User: My target is a DNA primase/nucleoside triphosphatase C-terminal domain-containing protein from Micrococcaceae: MPANHFEEFLAEAVVPDREPGLGLGRDELYGLYTSWCLIHKAQLQSPDALWDALAEHGINPDSNNLSMTGPAAADYIVASAPPLV

The starting binder is a nanobody: EVQLVESGGGLVQAGGSLRLSCAASGFTFRRNIMGWYRQAPGKQRVVVASISNTGDAGYSNSVKGRFTISRDNAKNTVYLQMNSLKPEDTAVYYCAKIEFYGRRPGGSFEYYWGQGTQVTVSS

This is the structural model for those sequences.
Amino acid sequence: MPANHFEEFLAEAVVPDREPGLGLGRDELYGLYTSWCLIHKAQLQSPDALWDALAEHGINPDSNNLSMTGPAAADYIVASAPPLV
Amino acid sequence: EVQLVESGGGLVQAGGSLRLSCAASGFTFRRNIMGWYRQAPGKQRVVVASISNTGDAGYSNSVKGRFTISRDNAKNTVYLQMNSLKPEDTAVYYCAKIEFYGRRPGGSFEYYWGQGTQVTVSS
């Protein structure tokens, strides 16, 4: 089971959000996964591979209650933040 | 009400150091991602550093190796240690509370800002 850097990604980079709020969308999940891969020097897999792995873990990328955390979240914020008004 | 109050800015010679502080109130500080942004005159506000709720830091390439973000959850405070300062670091520095709601149409990052603190680096 080469499983599975997706299991490590999910364990380290997301948490269930217990407060009212919205989860992460597809772009955010893949961006966060990209940051996680960069940090861990892991080979980036396709979005479809990520979606398949999420489904295997009972996570719907279109309807979830996840928040980002950990070093991948910190990198994602810096790498993806747009210049602001 | 979210309040963020930056301090520690000032005038410093190139090569010098400053430490910025941001006192936070009105929210559950330990659960939030925090960041430092900066805005030079006539430019857009851009990210400098971020820190996760667990203390993991991210840095823009322009400050990596020179700046260190940290947090003290007991004091509801985030810090930016700025070393080896250069004239191009001159800007107003803003503390940010960062929230992300990626599933919402039109929503991505939500920011709550302080009033900013001026950092001026002279040659």

Where does it sit?

Advisor: Mainly along target residues 68–85, including the helical A74, I77 and V78, and beside the loop at 17–24. Numbering is sequential along each chain, not an antibody scheme. All structures and binding effects are computed estimates, untested by experiment.

User: Can N to S at position 53 with F to P at 100 be regarded as beneficial?

Advisor: Yes, the predicted gain is large, making this the running best. In CDR3, P100 keeps target M68 and trades E28 for hydrophobic I77. In CDR2, S53 preserves a hydrogen bond to target T69, and T54 adds another. Either mutation could be responsible.

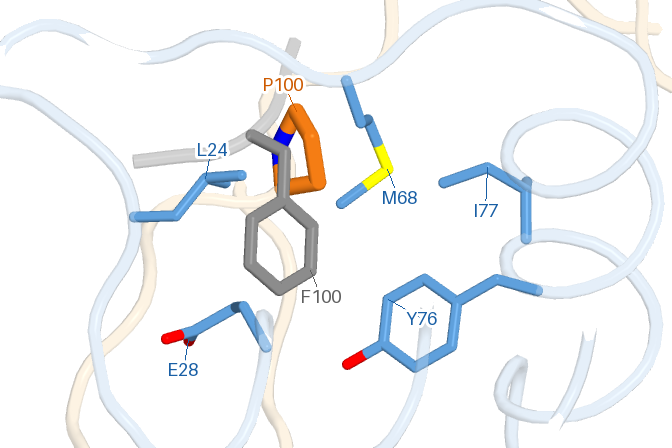
F to P at position 100 near target E28, M68 and I77, with the old side chain gray, the new orange and the target blue. Here and below, any dashes link polar atoms that lie close in one sampled model; only those that persist from model to model count as bonds in the text.

User: How does S to Q at 53, G to A at 58, Y to K at 101 and F to L at 109 fare?

Advisor: Better in the prediction, so all four carry forward. The longer Q53 adds a hydrogen bond to target M68's backbone, and A58's methyl rests against A74 and V78. K101 exchanges tyrosine's packing for a backbone hydrogen bond to target E28, while L109 keeps Y76 and I77 but leaves S80.

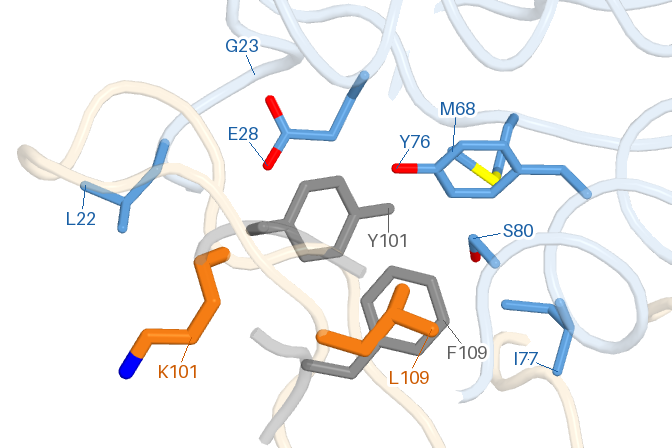
Y to K at 101 and F to L at 109, near target E28, Y76 and I77.

User: Does A to V at 58 with L to F at 109 bind more tightly or more loosely?

Advisor: More loosely, as modeled, so neither stays. The larger side chains touch more of the target, but binder K101 and G102 lose backbone hydrogen bonds to target E28, which may outweigh that.

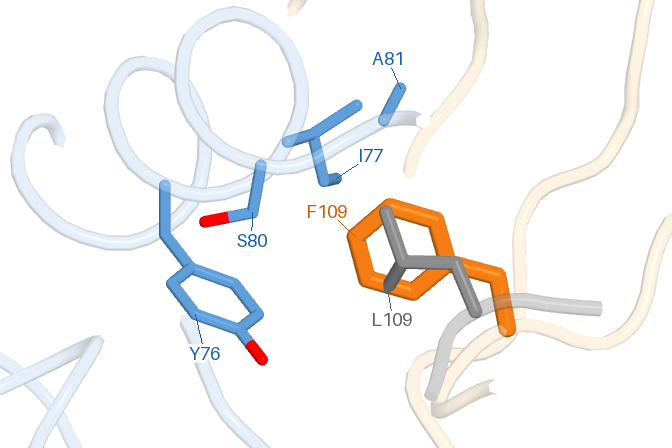
L to F at 109, near target Y76, I77, S80 and A81.

User: Is it beneficial to combine R to Y at 31, Q to N at 53, D to S at 56 and E to S at 110?

Advisor: No, it is predicted to be detrimental. The shorter N53 misses target M68's backbone, and binder L109 leaves Y76. In CDR1, Y31 meets target R18, while S56 keeps G70 and P71, and position 110 still has no lasting contact.

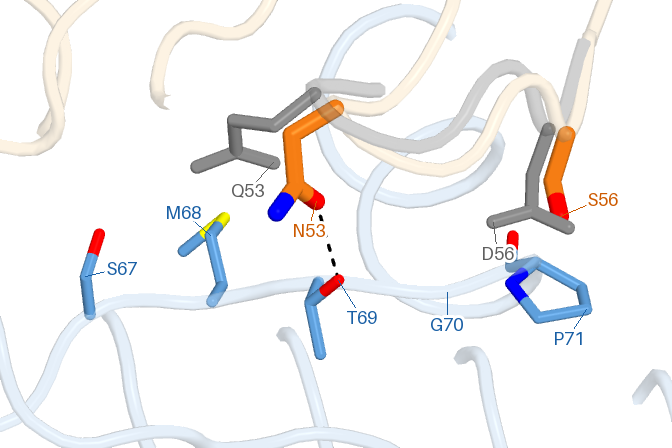
Q to N at 53 and D to S at 56, near target M68 through P71.

User: How about Q to N at 53, A to G at 58, E to D at 99 and K to G at 101?

Advisor: That is expected to fare worse. Positions 53 and 101 lose hydrogen bonds to target M68 and E28, and G58 only grazes the helix. Neither acid at 99 holds a contact.

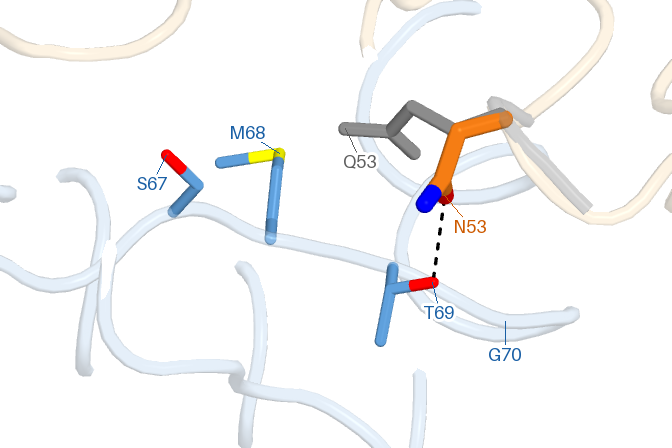
Q to N at 53, near target S67 through G70.

User: Does Q to N at 53 with S to G at 108 tighten or loosen binding?

Advisor: Neither; predicted binding is about equal, and the running best stands. Position 108 still skims target E28. The bond to target M68 disappears again, suggesting that its loss alone doesn't explain the previous two rounds.

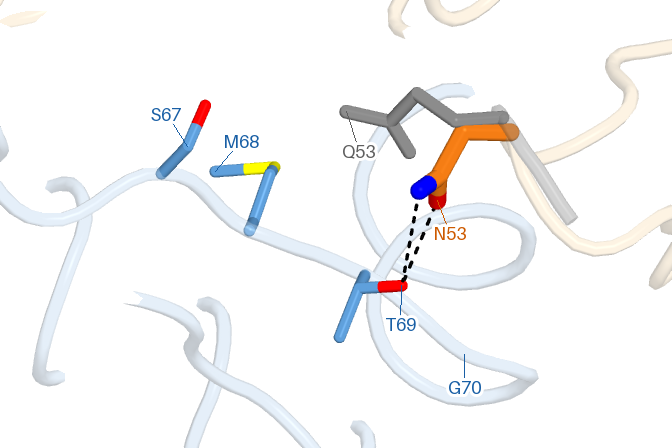
Q to N at 53, beside target M68 and T69.

User: Can K to Y at 101 with E to G at 110 be considered beneficial?

Advisor: Yes, computed binding improves, giving a new running best. Y101 gives up target E28 and lies against the loop residues D17, L22 and G23. Binder P100 and G102 form backbone-to-backbone hydrogen bonds with target M68 and G23, respectively. G110 makes no stable contact, though its flexibility may help CDR3 resettle.

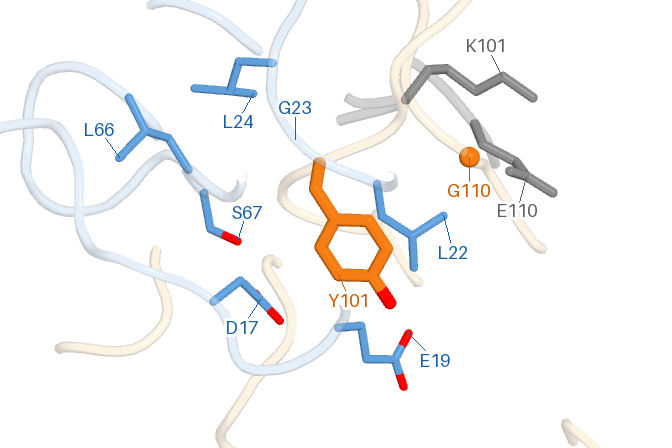
K to Y at 101 and E to G at 110, near target D17, L22 and G23, with the old binder overlaid on the new pose.

User: How does Q to K at 53 with Y to M at 59 compare?

Advisor: It fares far worse in the model. K53 hydrogen-bonds to target S67 instead of M68 and T69, and binder L109 loses a backbone bond to target E28. Position 59 stays marginal. Lysine may be a poor substitute for an amide, which can both donate and accept hydrogen bonds.

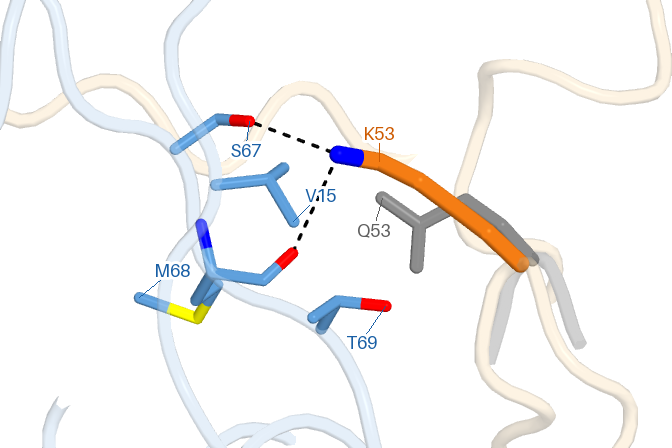
Q to K at 53, near target S67, M68 and T69.

User: Is binding tighter or looser with S to N at 52 and I to T at 98?

Advisor: Much looser, by prediction. N52 gains a hydrogen bond to target G70's backbone, but the smaller, polar T98 nearly loses I77. That hydrophobic contact may matter more than the new bond.

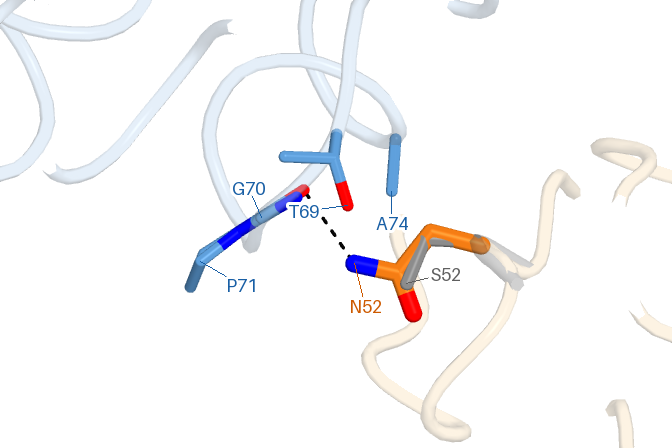
S to N at 52, near target T69, G70 and P71.

User: Does A to G at 58 with R to P at 103 help?

Advisor: No, the predicted harm is large. G58 lacks the methyl that meets target A74 and V78. Binder R103 hardly touches the target, yet CDR3's backbone bonds to M68 and G23 vanish, perhaps because proline constrains the loop.

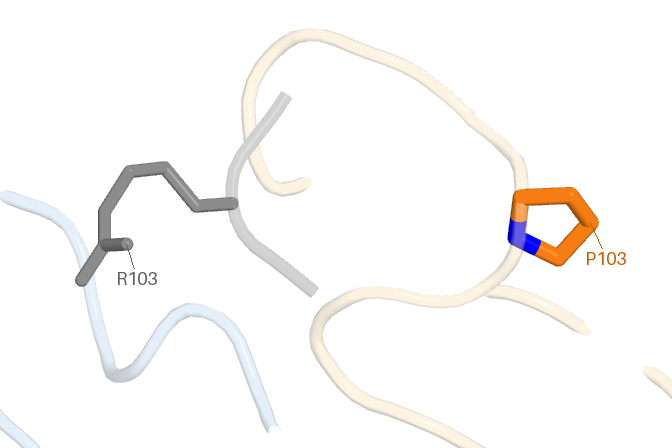
R to P at 103, with the old binder overlaid on the new pose and no target residue close enough to draw.

User: How does Q to M at 53, A to K at 57, R to T at 103 and G to H at 107 fare?

Advisor: Far worse, with no reliable pose predicted. Methionine cannot reproduce Q53's hydrogen bonds, but there are no trustworthy new contacts to explain the result.

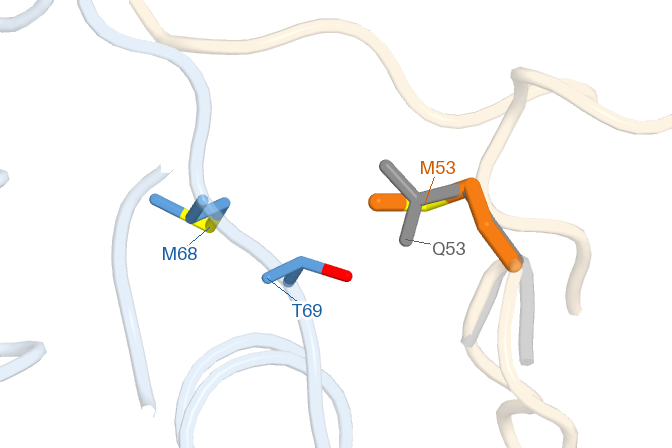
Q to M at 53, near target M68 and T69, with the variant overlaid on the earlier pose.

User: Is it tighter or looser with P to F at 100, R to P at 103, G to F at 106 and L to F at 109?

Advisor: Much looser, as computed. F100 and F109 find hydrophobic partners, including target I77, but lose backbone bonds to M68 and E28. Binder Y101 leaves target L22 and G23, while P103 meets D62 and F106 brushes D27. Added bulk apparently cannot replace the loop's fit.

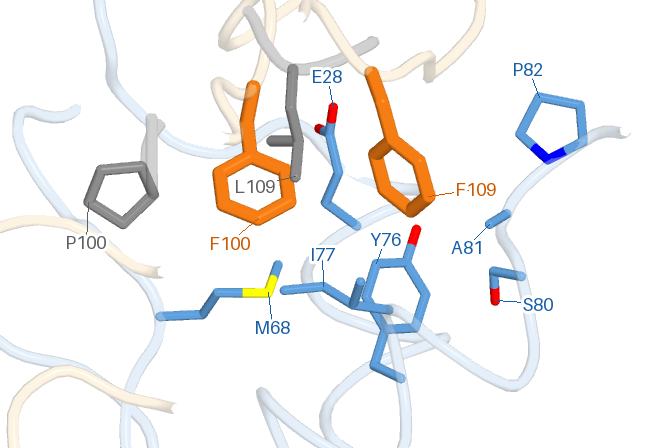
P to F at 100 and L to F at 109, near target E28, M68 and I77, with the old binder overlaid on the new pose.

User: Is S to F at 50 with A to W at 57 beneficial?

Advisor: No, it is predicted to be strongly detrimental. F50 touches target I77 and V78 but has no hydroxyl to bond with A74's backbone. W57 gains nothing, and binder L109 loses its bond to target E28.

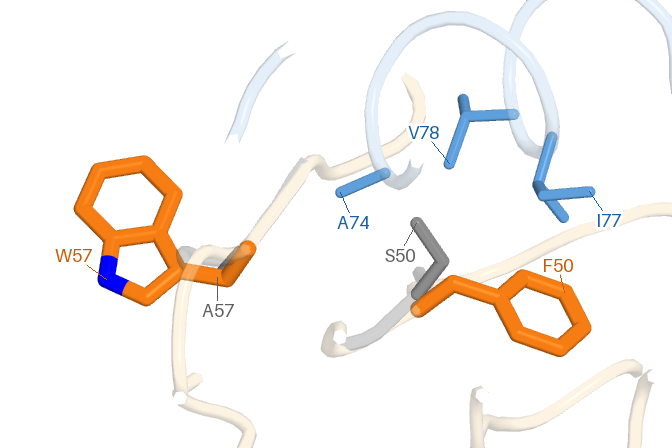
S to F at 50 and A to W at 57, near target A74, I77 and V78.

User: How does I to Y at 33, T to L at 54, P to Q at 100 and G to K at 107 compare?

Advisor: It fares far worse in the prediction, which yields no dependable pose. Binder I33 and P100 both rest on target M68 in the running best, so disrupting that patch is one possible cause.

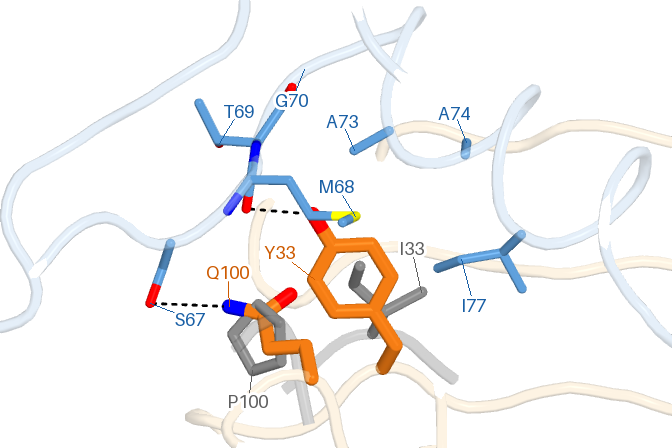
I to Y at 33 and P to Q at 100, with target S67, M68 and I77.

User: Do T to I at 54, A to T at 57, R to P at 103 and Y to I at 111 tighten or loosen binding?

Advisor: They are expected to loosen it greatly, and the pose is uncertain. All four original residues contact the target only faintly, so contacts don't explain this.

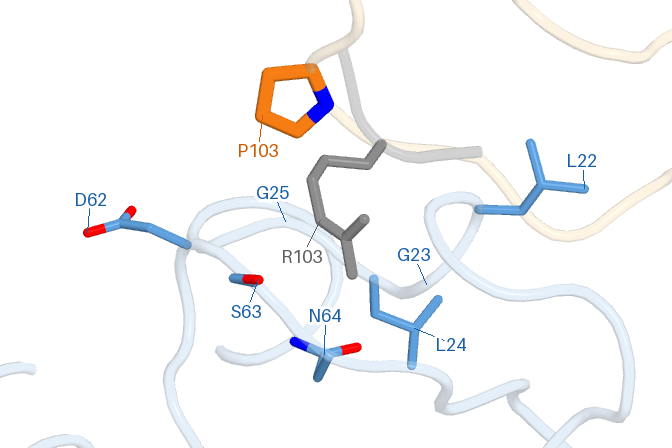
R to P at 103, with target L22, G23 and D62, and the variant overlaid on the earlier pose.

User: Is there a benefit from Q to N at 53, D to S at 56, A to G at 58 and Y to R at 101?

Advisor: No, modeled binding is far worse. R101 forms a salt bridge with target D17 but abandons L22 and G23. CDR2 loses contact with target M68, G70 and A74, and binder L109 loses its bond to E28.

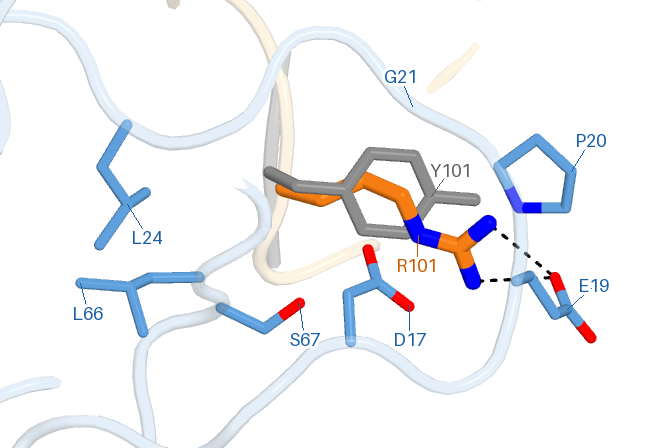
Y to R at 101, near target D17 and E19.

User: Which design is best overall?

Advisor: The one from round seven, with a confident pose and far better predicted binding than the start: EVQLVESGGGLVQAGGSLRLSCAASGFTFRRNIMGWYRQAPGKQRVVVASISQTGDAAYSNSVKGRFTISRDNAKNTVYLQMNSLKPEDTAVYYCAKIEPYGRRPGGSLGYYWGQGTQVTVSS

It carries N to Q at 53, G to A at 58, F to P at 100, F to L at 109 and E to G at 110.

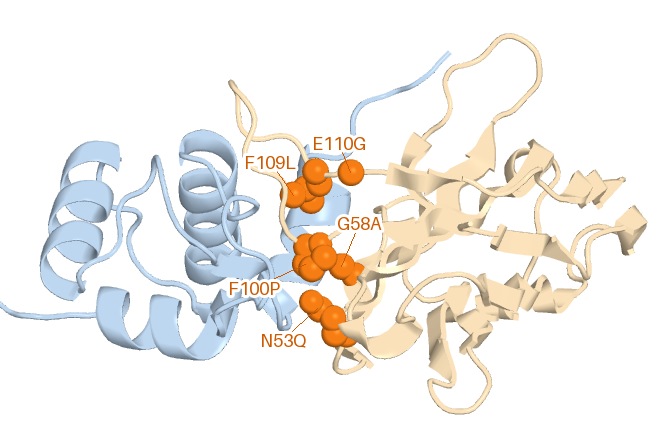
The final complex, with the target pale blue, the binder pale orange and side chains that differ from the start as orange spheres.

User: What does this target want from a binder?

Advisor: The predictions favor moderately sized hydrophobic side chains at binder positions 33, 98 and 109 around target M68 and I77, with alanine at 58 against the helix. They favor polar partners too: a small hydroxyl at 50 for target A74's backbone, and an amide at 53 for T69. Framework residues Y37, Q44, R45, V47 and W113 cover the target's V78 to L84 stretch.

In CDR3, they favor proline at 100, tyrosine at 101, and a shape allowing backbone hydrogen bonds from 100, 102, 108 and 109 to target M68, G23 and E28.

They disfavor variants with aromatic bulk at 50, 100 or 109, lysine or methionine at 53, threonine at 98, or proline at 103. Because the mutations come in groups, each single-position preference remains an inference.